# Mutating a nanobody against ribosomal protein bL21

The target is bacterial large ribosomal subunit protein bL21: MFAIIETGGKQYRVQEGQQFKVALMDAEPGSEVSLDRVLMVGQGEDVSVGRPVLDGAAVACEVVAHGRDRKIIVFKKKRRKDYRKKQGHRQDFTALKVKSIQV

The starting binder is a nanobody, numbered sequentially along its chain: QVQLQESGGGLVQPGGSLRLSCAASGLTGSIFYSSWYRQAPGKERELVATTFDELGVTQYADSVKGRFTISRDNAKNTVSLQMNSLKPEDTAVYYCNLLAVKDVEVDNYWGQGTQVTVSS

All structures and binding outcomes here are computed and would need experiments to confirm them.

## Trial 1

Binder Gln59, in CDR2, grazes target Glu45 and Val47. Rate p.Gln59Trp: is it expected to help, hurt or be neutral?

Prediction: It hurts badly. No reliable binding arrangement emerges, perhaps because the indole is too bulky here. The starting design remains the incumbent, the best so far, on which each trial builds.

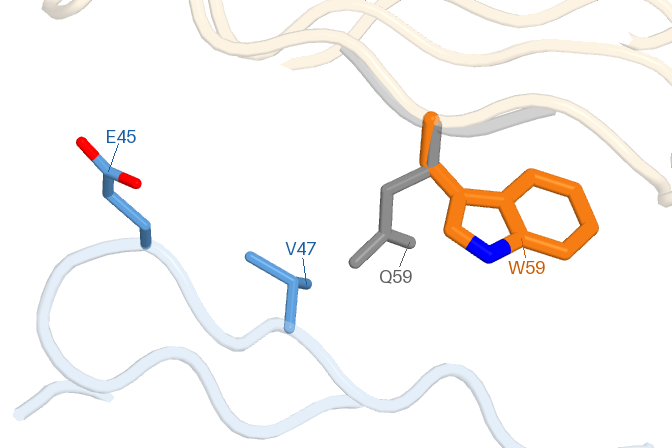
p.Gln59Trp overlaid on the earlier pose near target Glu45 and Val47, with the old side chain gray, the new one orange and target residues blue. Here and below, any dashes link polar atoms that lie close in one sampled model; some don't hold up in repeat predictions, and the text doesn't count them.

## Trial 2

In CDR3, binder Val104 forms a backbone-to-backbone hydrogen bond with target Arg13. Does p.Val104Leu make the nanobody a weaker predicted binder?

Prediction: Yes, much weaker, and its placement becomes uncertain. Valine favors an extended backbone more than leucine does, which may support that bond.

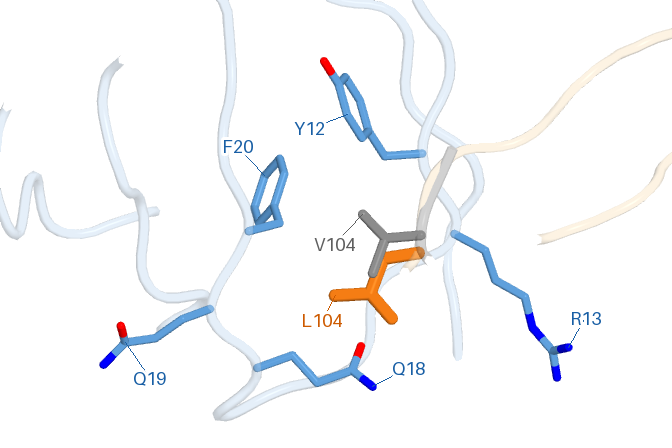
p.Val104Leu near target Tyr12, Arg13 and Gln18.

## Trial 3

Binder Phe52 (CDR2) rests against target Phe2, Met40 and Val47. In CDR3, Val101 contacts target Arg13 and Asn108 brushes target Gln11. Would p.Phe52Tyr/p.Val101Ile/p.Asn108Ile be a modelled gain or loss for binding?

Prediction: A gain, giving a new incumbent. Tyr52 keeps only target Phe2, Ile101 stays against target Arg13, and Ile108 lightly meets target Gln11 and Leu39. Extra nonpolar surface in CDR3 may help, but no single mutation can be credited.

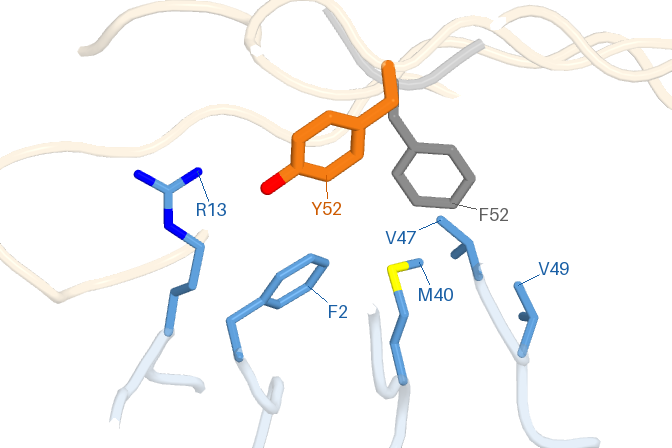
p.Phe52Tyr near target Phe2, Met40 and Val47.

## Trial 4

Binder Val57 (CDR2) leans on target Glu45, whose backbone now hydrogen-bonds with binder Gln59. Val104 pairs with target Arg13. Does p.Val57Leu/p.Gln59Ala/p.Val104Ala weaken or strengthen the predicted grip?

Prediction: It weakens it greatly. Leu57 reaches target Gly44 as well as Glu45, and Ala104 keeps the backbone bond, but Ala59 has no lasting contact. Its lost hydrogen bond is one possible cause.

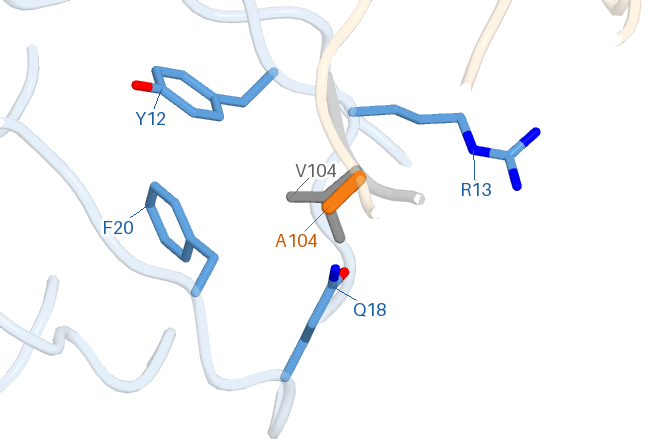
p.Val104Ala near target Tyr12, Arg13 and Gln18.

## Trial 5

In CDR3, binder Leu99 contacts target Met40, and Val104 pairs with target Arg13. Val106 nestles among target Ile4, Gln11, Tyr12 and Arg13, bonding backbone to backbone with Gln11. Does p.Leu99Ile/p.Val104Gln/p.Val106Ser weaken the computed interaction?

Prediction: Yes, severely, leaving no dependable pose. Replacing both valines with polar residues may undermine the pairing with the target strand.

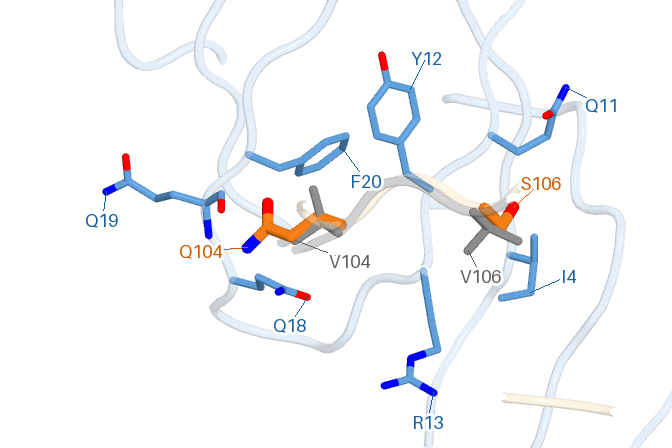
p.Val106Ser and p.Val104Gln overlaid on the earlier pose near target Gln11, Tyr12 and Arg13.

## Trial 6

Binder Ile101 lies against target Arg13. Rate p.Ile101Met: is it expected to help, hurt or be neutral?

Prediction: It hurts. Met101 still meets target Arg13, and binder Tyr52 gains target Val47, so the contacts do not explain the decline. A flexible side chain may brace the loop less well than a beta-branched one.

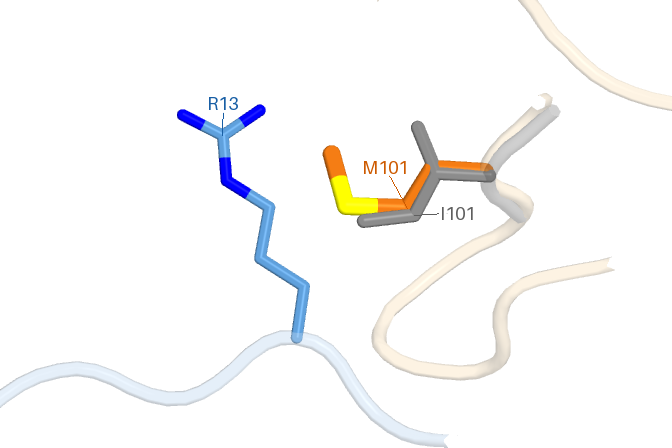
p.Ile101Met beside target Arg13.

## Trial 7

Binder Leu99 sits against target Met40. Does p.Leu99Glu make the nanobody a weaker predicted binder?

Prediction: Yes, far weaker, with no trustworthy pose. Burying a carboxylate beside nonpolar methionine is probably costly.

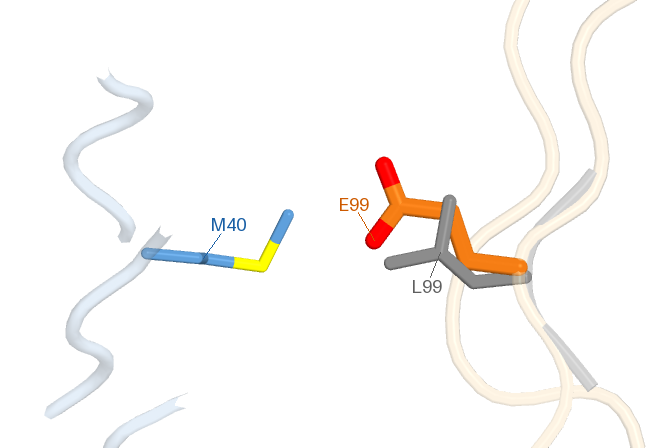
p.Leu99Glu overlaid on the earlier pose beside target Met40.

## Trial 8

Binder Leu55 (CDR2) contacts target Gly44, Ile101 contacts target Arg13, and Ile108 skims target Gln11 and Leu39. Would p.Leu55Asn/p.Ile101Arg/p.Ile108Glu be a modelled gain or loss?

Prediction: A large loss, and the complex cannot be placed reliably. All three positions turn polar, and Arg101 may also repel target Arg13.

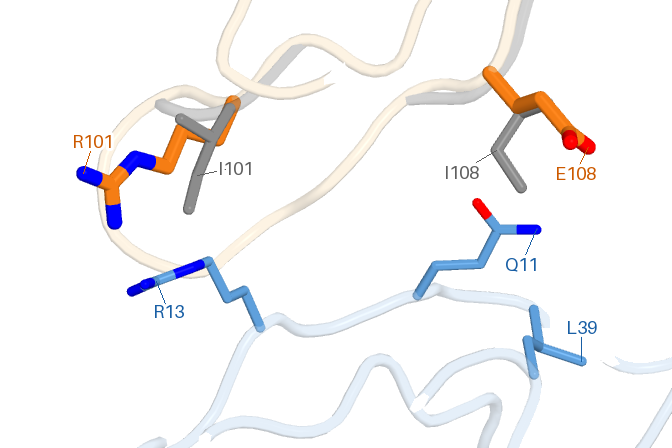
p.Ile101Arg and p.Ile108Glu near target Gln11, Arg13 and Leu39.

## Trial 9

Binder Val106 touches target Ile4, Gln11, Tyr12 and Arg13, with a backbone bond to Gln11. Does p.Val106Ile weaken or strengthen the predicted grip?

Prediction: It weakens it sharply. Ile106 keeps all of these except target Ile4, which hardly explains so large a drop. The extra carbon may crowd a snug site.

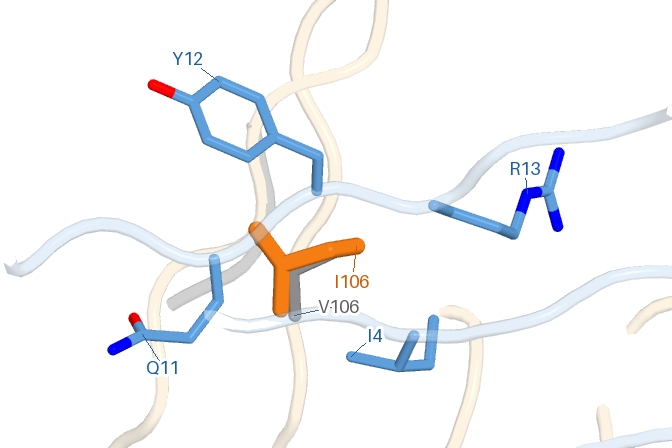
p.Val106Ile near target Ile4, Gln11, Tyr12 and Arg13.

## Trial 10

Binder Tyr52 contacts target Phe2, while Ile101 and Val104 both engage target Arg13. Does p.Tyr52Phe/p.Ile101Arg/p.Val104Thr weaken the computed interaction?

Prediction: Yes, greatly, and no clear pose remains. Phe52 is tolerated in the starting design, so suspicion falls more on the changes around target Arg13.

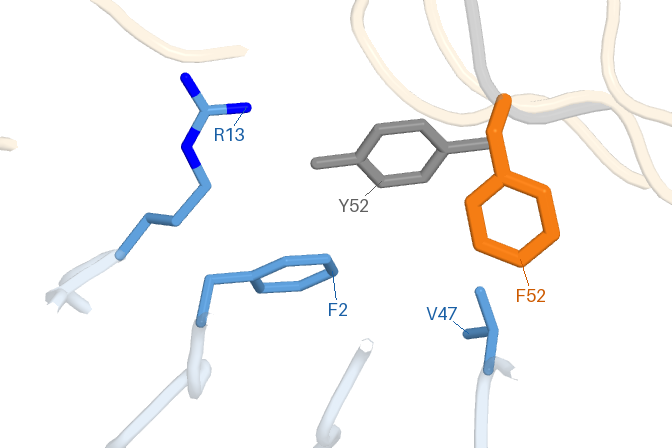
p.Tyr52Phe overlaid on the earlier pose near target Phe2, Arg13 and Val47.

## Trial 11

Binder Tyr33 (CDR1) rests on target Met40, Glu54 (CDR2) forms a salt bridge with target Arg13, and Val106 lies along target Gln11 to Arg13. Rate p.Tyr33Val/p.Glu54Gln/p.Val106Tyr: is it expected to help, hurt or be neutral?

Prediction: It hurts badly, leaving the arrangement unresolved. The lost ring at 33, lost charge at 54 or added bulk at 106 could each contribute.

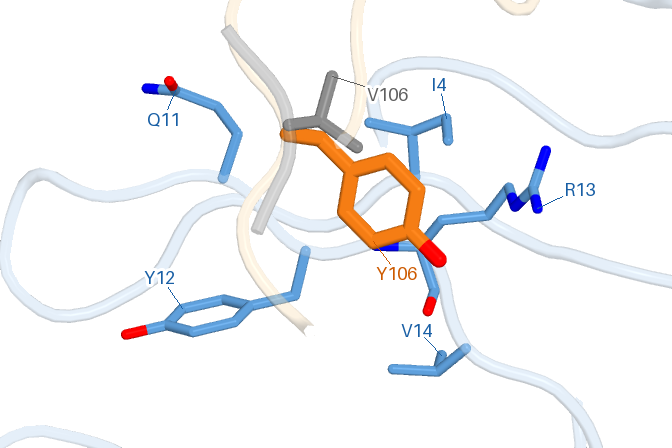
p.Val106Tyr overlaid on the earlier pose near target Ile4, Gln11 and Tyr12.

## Trial 12

Binder Phe32 (CDR1) contacts target Ile4 and Arg13, Tyr33 meets target Met40, and Tyr52 meets target Phe2. Does p.Phe32Thr/p.Tyr33Leu/p.Tyr52Phe make the nanobody a weaker predicted binder?

Prediction: Yes, much weaker, without a credible pose. Removing both CDR1 rings probably leaves the target's nonpolar patch poorly covered.

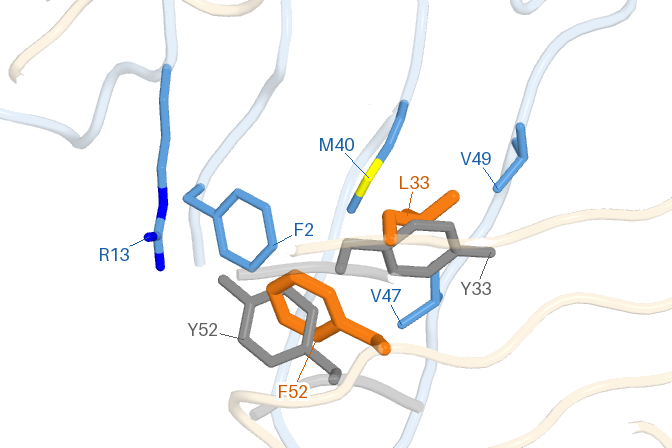
p.Tyr52Phe and p.Tyr33Leu near target Phe2, Met40 and Val47.

## Trial 13

Binder Val104 hydrogen-bonds through its backbone to target Arg13. Would p.Val104Asp be a modelled gain or loss?

Prediction: A large loss, although Asp104 keeps that bond and adds another to target Gln18. Aspartate's poor strand-forming tendency may outweigh the new contact.

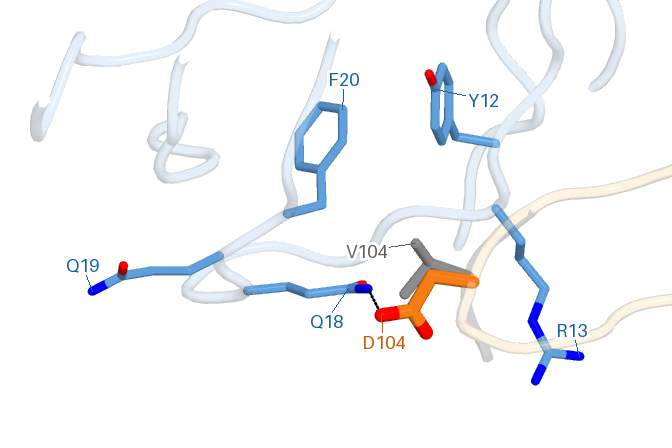
p.Val104Asp near target Arg13 and Gln18.

## Trial 14

Binder Tyr52 leans against target Phe2. Does p.Tyr52Ser weaken or strengthen the predicted grip?

Prediction: It strengthens it, and this variant becomes the incumbent. Ser52 has no persistent target contact, but binder Leu55 now reaches target Phe2, binder Tyr33 gains target Val47, and binder framework Arg45 makes a backbone hydrogen bond with target Arg51. Removing the ring may let its neighbors settle closer.

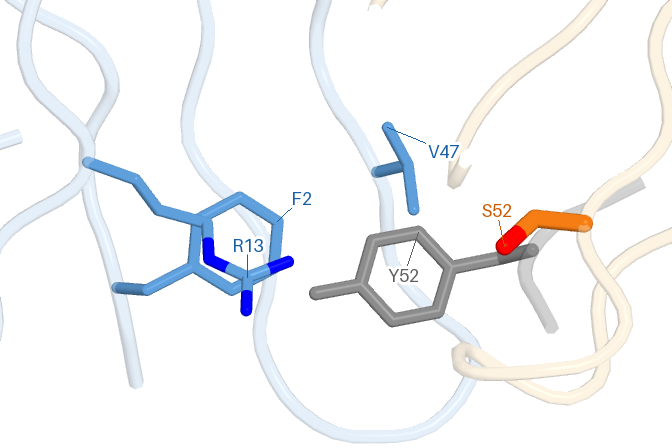
p.Tyr52Ser near target Phe2, Arg13 and Val47.

## Trial 15

Binder Phe32, Ile101 and Val104 all engage target Arg13, and Phe32 also meets target Ile4. Does p.Phe32Ile/p.Ile101Ser/p.Val104Leu weaken the computed interaction?

Prediction: Yes, severely, with no settled placement. Leu104 is damaging alone in trial 2, and the smaller residues at 32 and 101 may expose target Arg13.

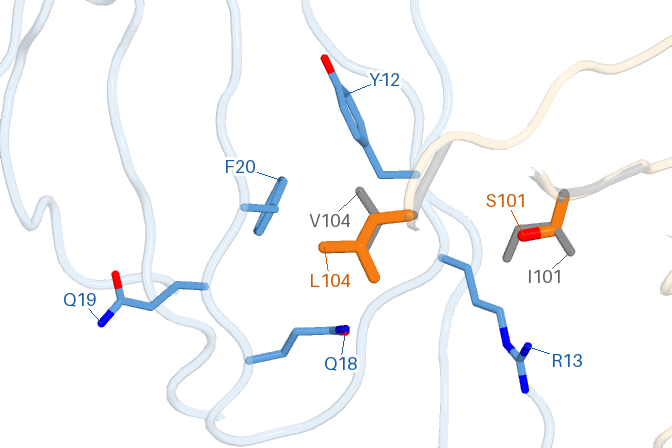
p.Val104Leu and p.Ile101Ser near target Tyr12, Arg13 and Gln18.

## Trial 16

Binder Phe32 contacts target Ile4 and Arg13, Val57 meets target Glu45, and Glu105 (CDR3) lies against target Tyr12. Rate p.Phe32Arg/p.Val57Glu/p.Glu105Arg: is it expected to help, hurt or be neutral?

Prediction: It hurts badly, and the pose is uncertain. Like charges may repel, with Arg32 near target Arg13 and Glu57 near target Glu45.

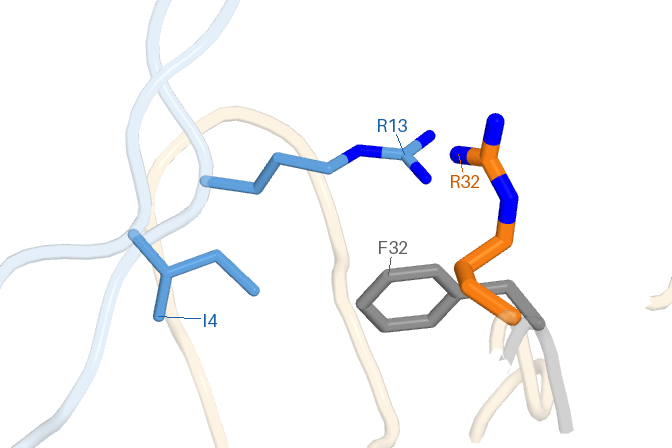
p.Phe32Arg overlaid on the earlier pose near target Ile4 and Arg13.

## Trial 17

Binder Phe32 and Ile101 flank target Arg13, Phe32 also touches target Ile4, and Ile108 rests on target Gln11. Does p.Phe32Leu/p.Ile101Leu/p.Ile108Asn make the nanobody a weaker predicted binder?

Prediction: Yes, far weaker, with no reliable arrangement. Both leucines are nonpolar, so shape may matter too, though restoring Asn108 could share the blame.

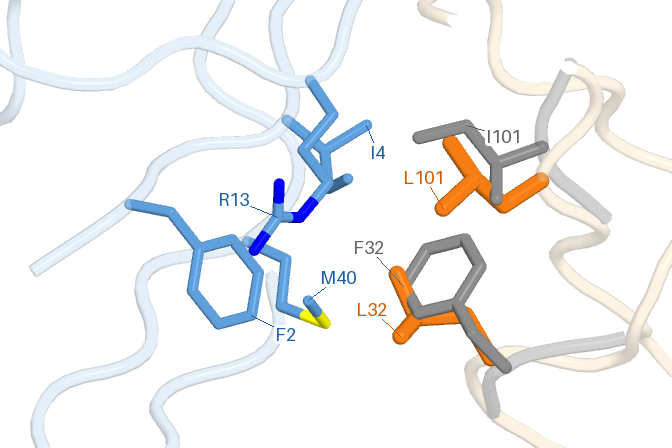
p.Phe32Leu and p.Ile101Leu near target Ile4, Arg13 and Met40.

## Trial 18

Binder Phe32 covers target Ile4 and Arg13, Tyr33 spans target Met40, Val47 and Val49, and Gly56 (CDR2) grazes target Glu45. Would p.Phe32Gln/p.Tyr33Ser/p.Gly56His be a modelled gain or loss?

Prediction: A large loss, leaving no convincing pose. Glutamine and serine probably cannot replace the rings' nonpolar contacts, and histidine may strain the CDR2 turn.

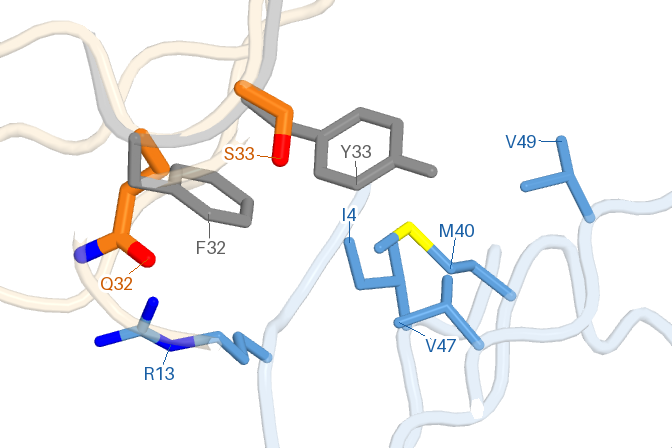
p.Tyr33Ser and p.Phe32Gln overlaid on the earlier pose near target Ile4, Met40 and Val47.

## Trial 19

Binder Val57, Leu99 and Ile101 contact target Glu45, Met40 and Arg13, respectively. Does p.Val57Ala/p.Leu99Gly/p.Ile101Glu weaken or strengthen the predicted grip?

Prediction: It weakens it greatly, and the placement is doubtful. Any attraction between Glu101 and target Arg13 apparently cannot offset the nonpolar surface removed.

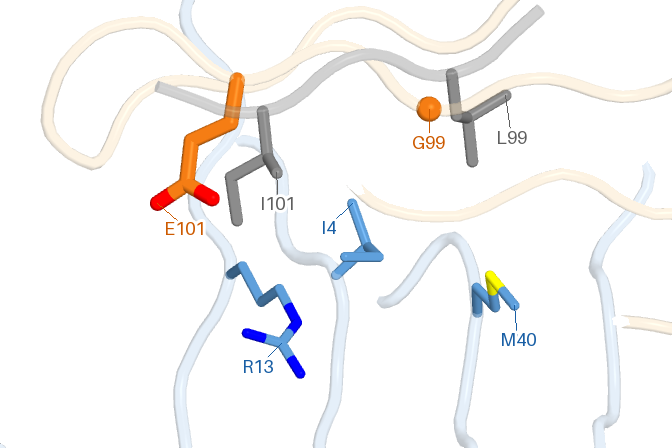
p.Ile101Glu and p.Leu99Gly near target Ile4, Arg13 and Met40.

## What the predictions favor

The best design comes from trial 14 and carries p.Phe52Ser/p.Val101Ile/p.Asn108Ile relative to the start. It is predicted to bind far better, through a confidently modelled interface.

Its sequence is: QVQLQESGGGLVQPGGSLRLSCAASGLTGSIFYSSWYRQAPGKERELVATTSDELGVTQYADSVKGRFTISRDNAKNTVSLQMNSLKPEDTAVYYCNLLAIKDVEVDIYWGQGTQVTVSS

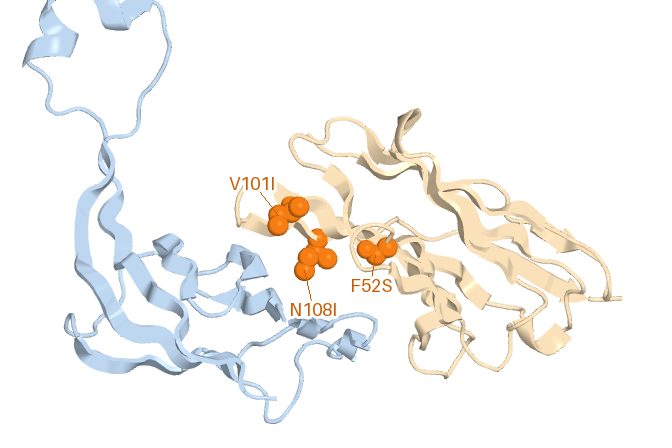
The whole final complex, with the target pale blue, the binder pale orange and side chains that differ from the start as orange spheres.

The predictions favor a CDR3 that pairs backbones with target Gln11 and Arg13, using valine at binder positions 104 and 106. Binder Phe32, Ile101 and negatively charged Glu54 surround target Arg13, while binder Glu105 and Ile108 rest on target Tyr12 and Gln11.

The target's nonpolar patch appears to want rings and aliphatic side chains: binder Phe32 on Ile4, Leu55 on Phe2, Leu99 on Met40, and Tyr33 across Met40, Val47 and Val49. Binder position 52 does best with small serine. Support for the residues at 32, 33, 54, 55, 105 and 108 rests only on contacts and combined mutations.

The predictions argue against replacing either CDR3 valine, even conservatively, and against tryptophan at binder position 59, glutamate at 99 or methionine at 101. Stripping the CDR1 rings and bringing like charges together also look unfavorable, though neither is tested in isolation.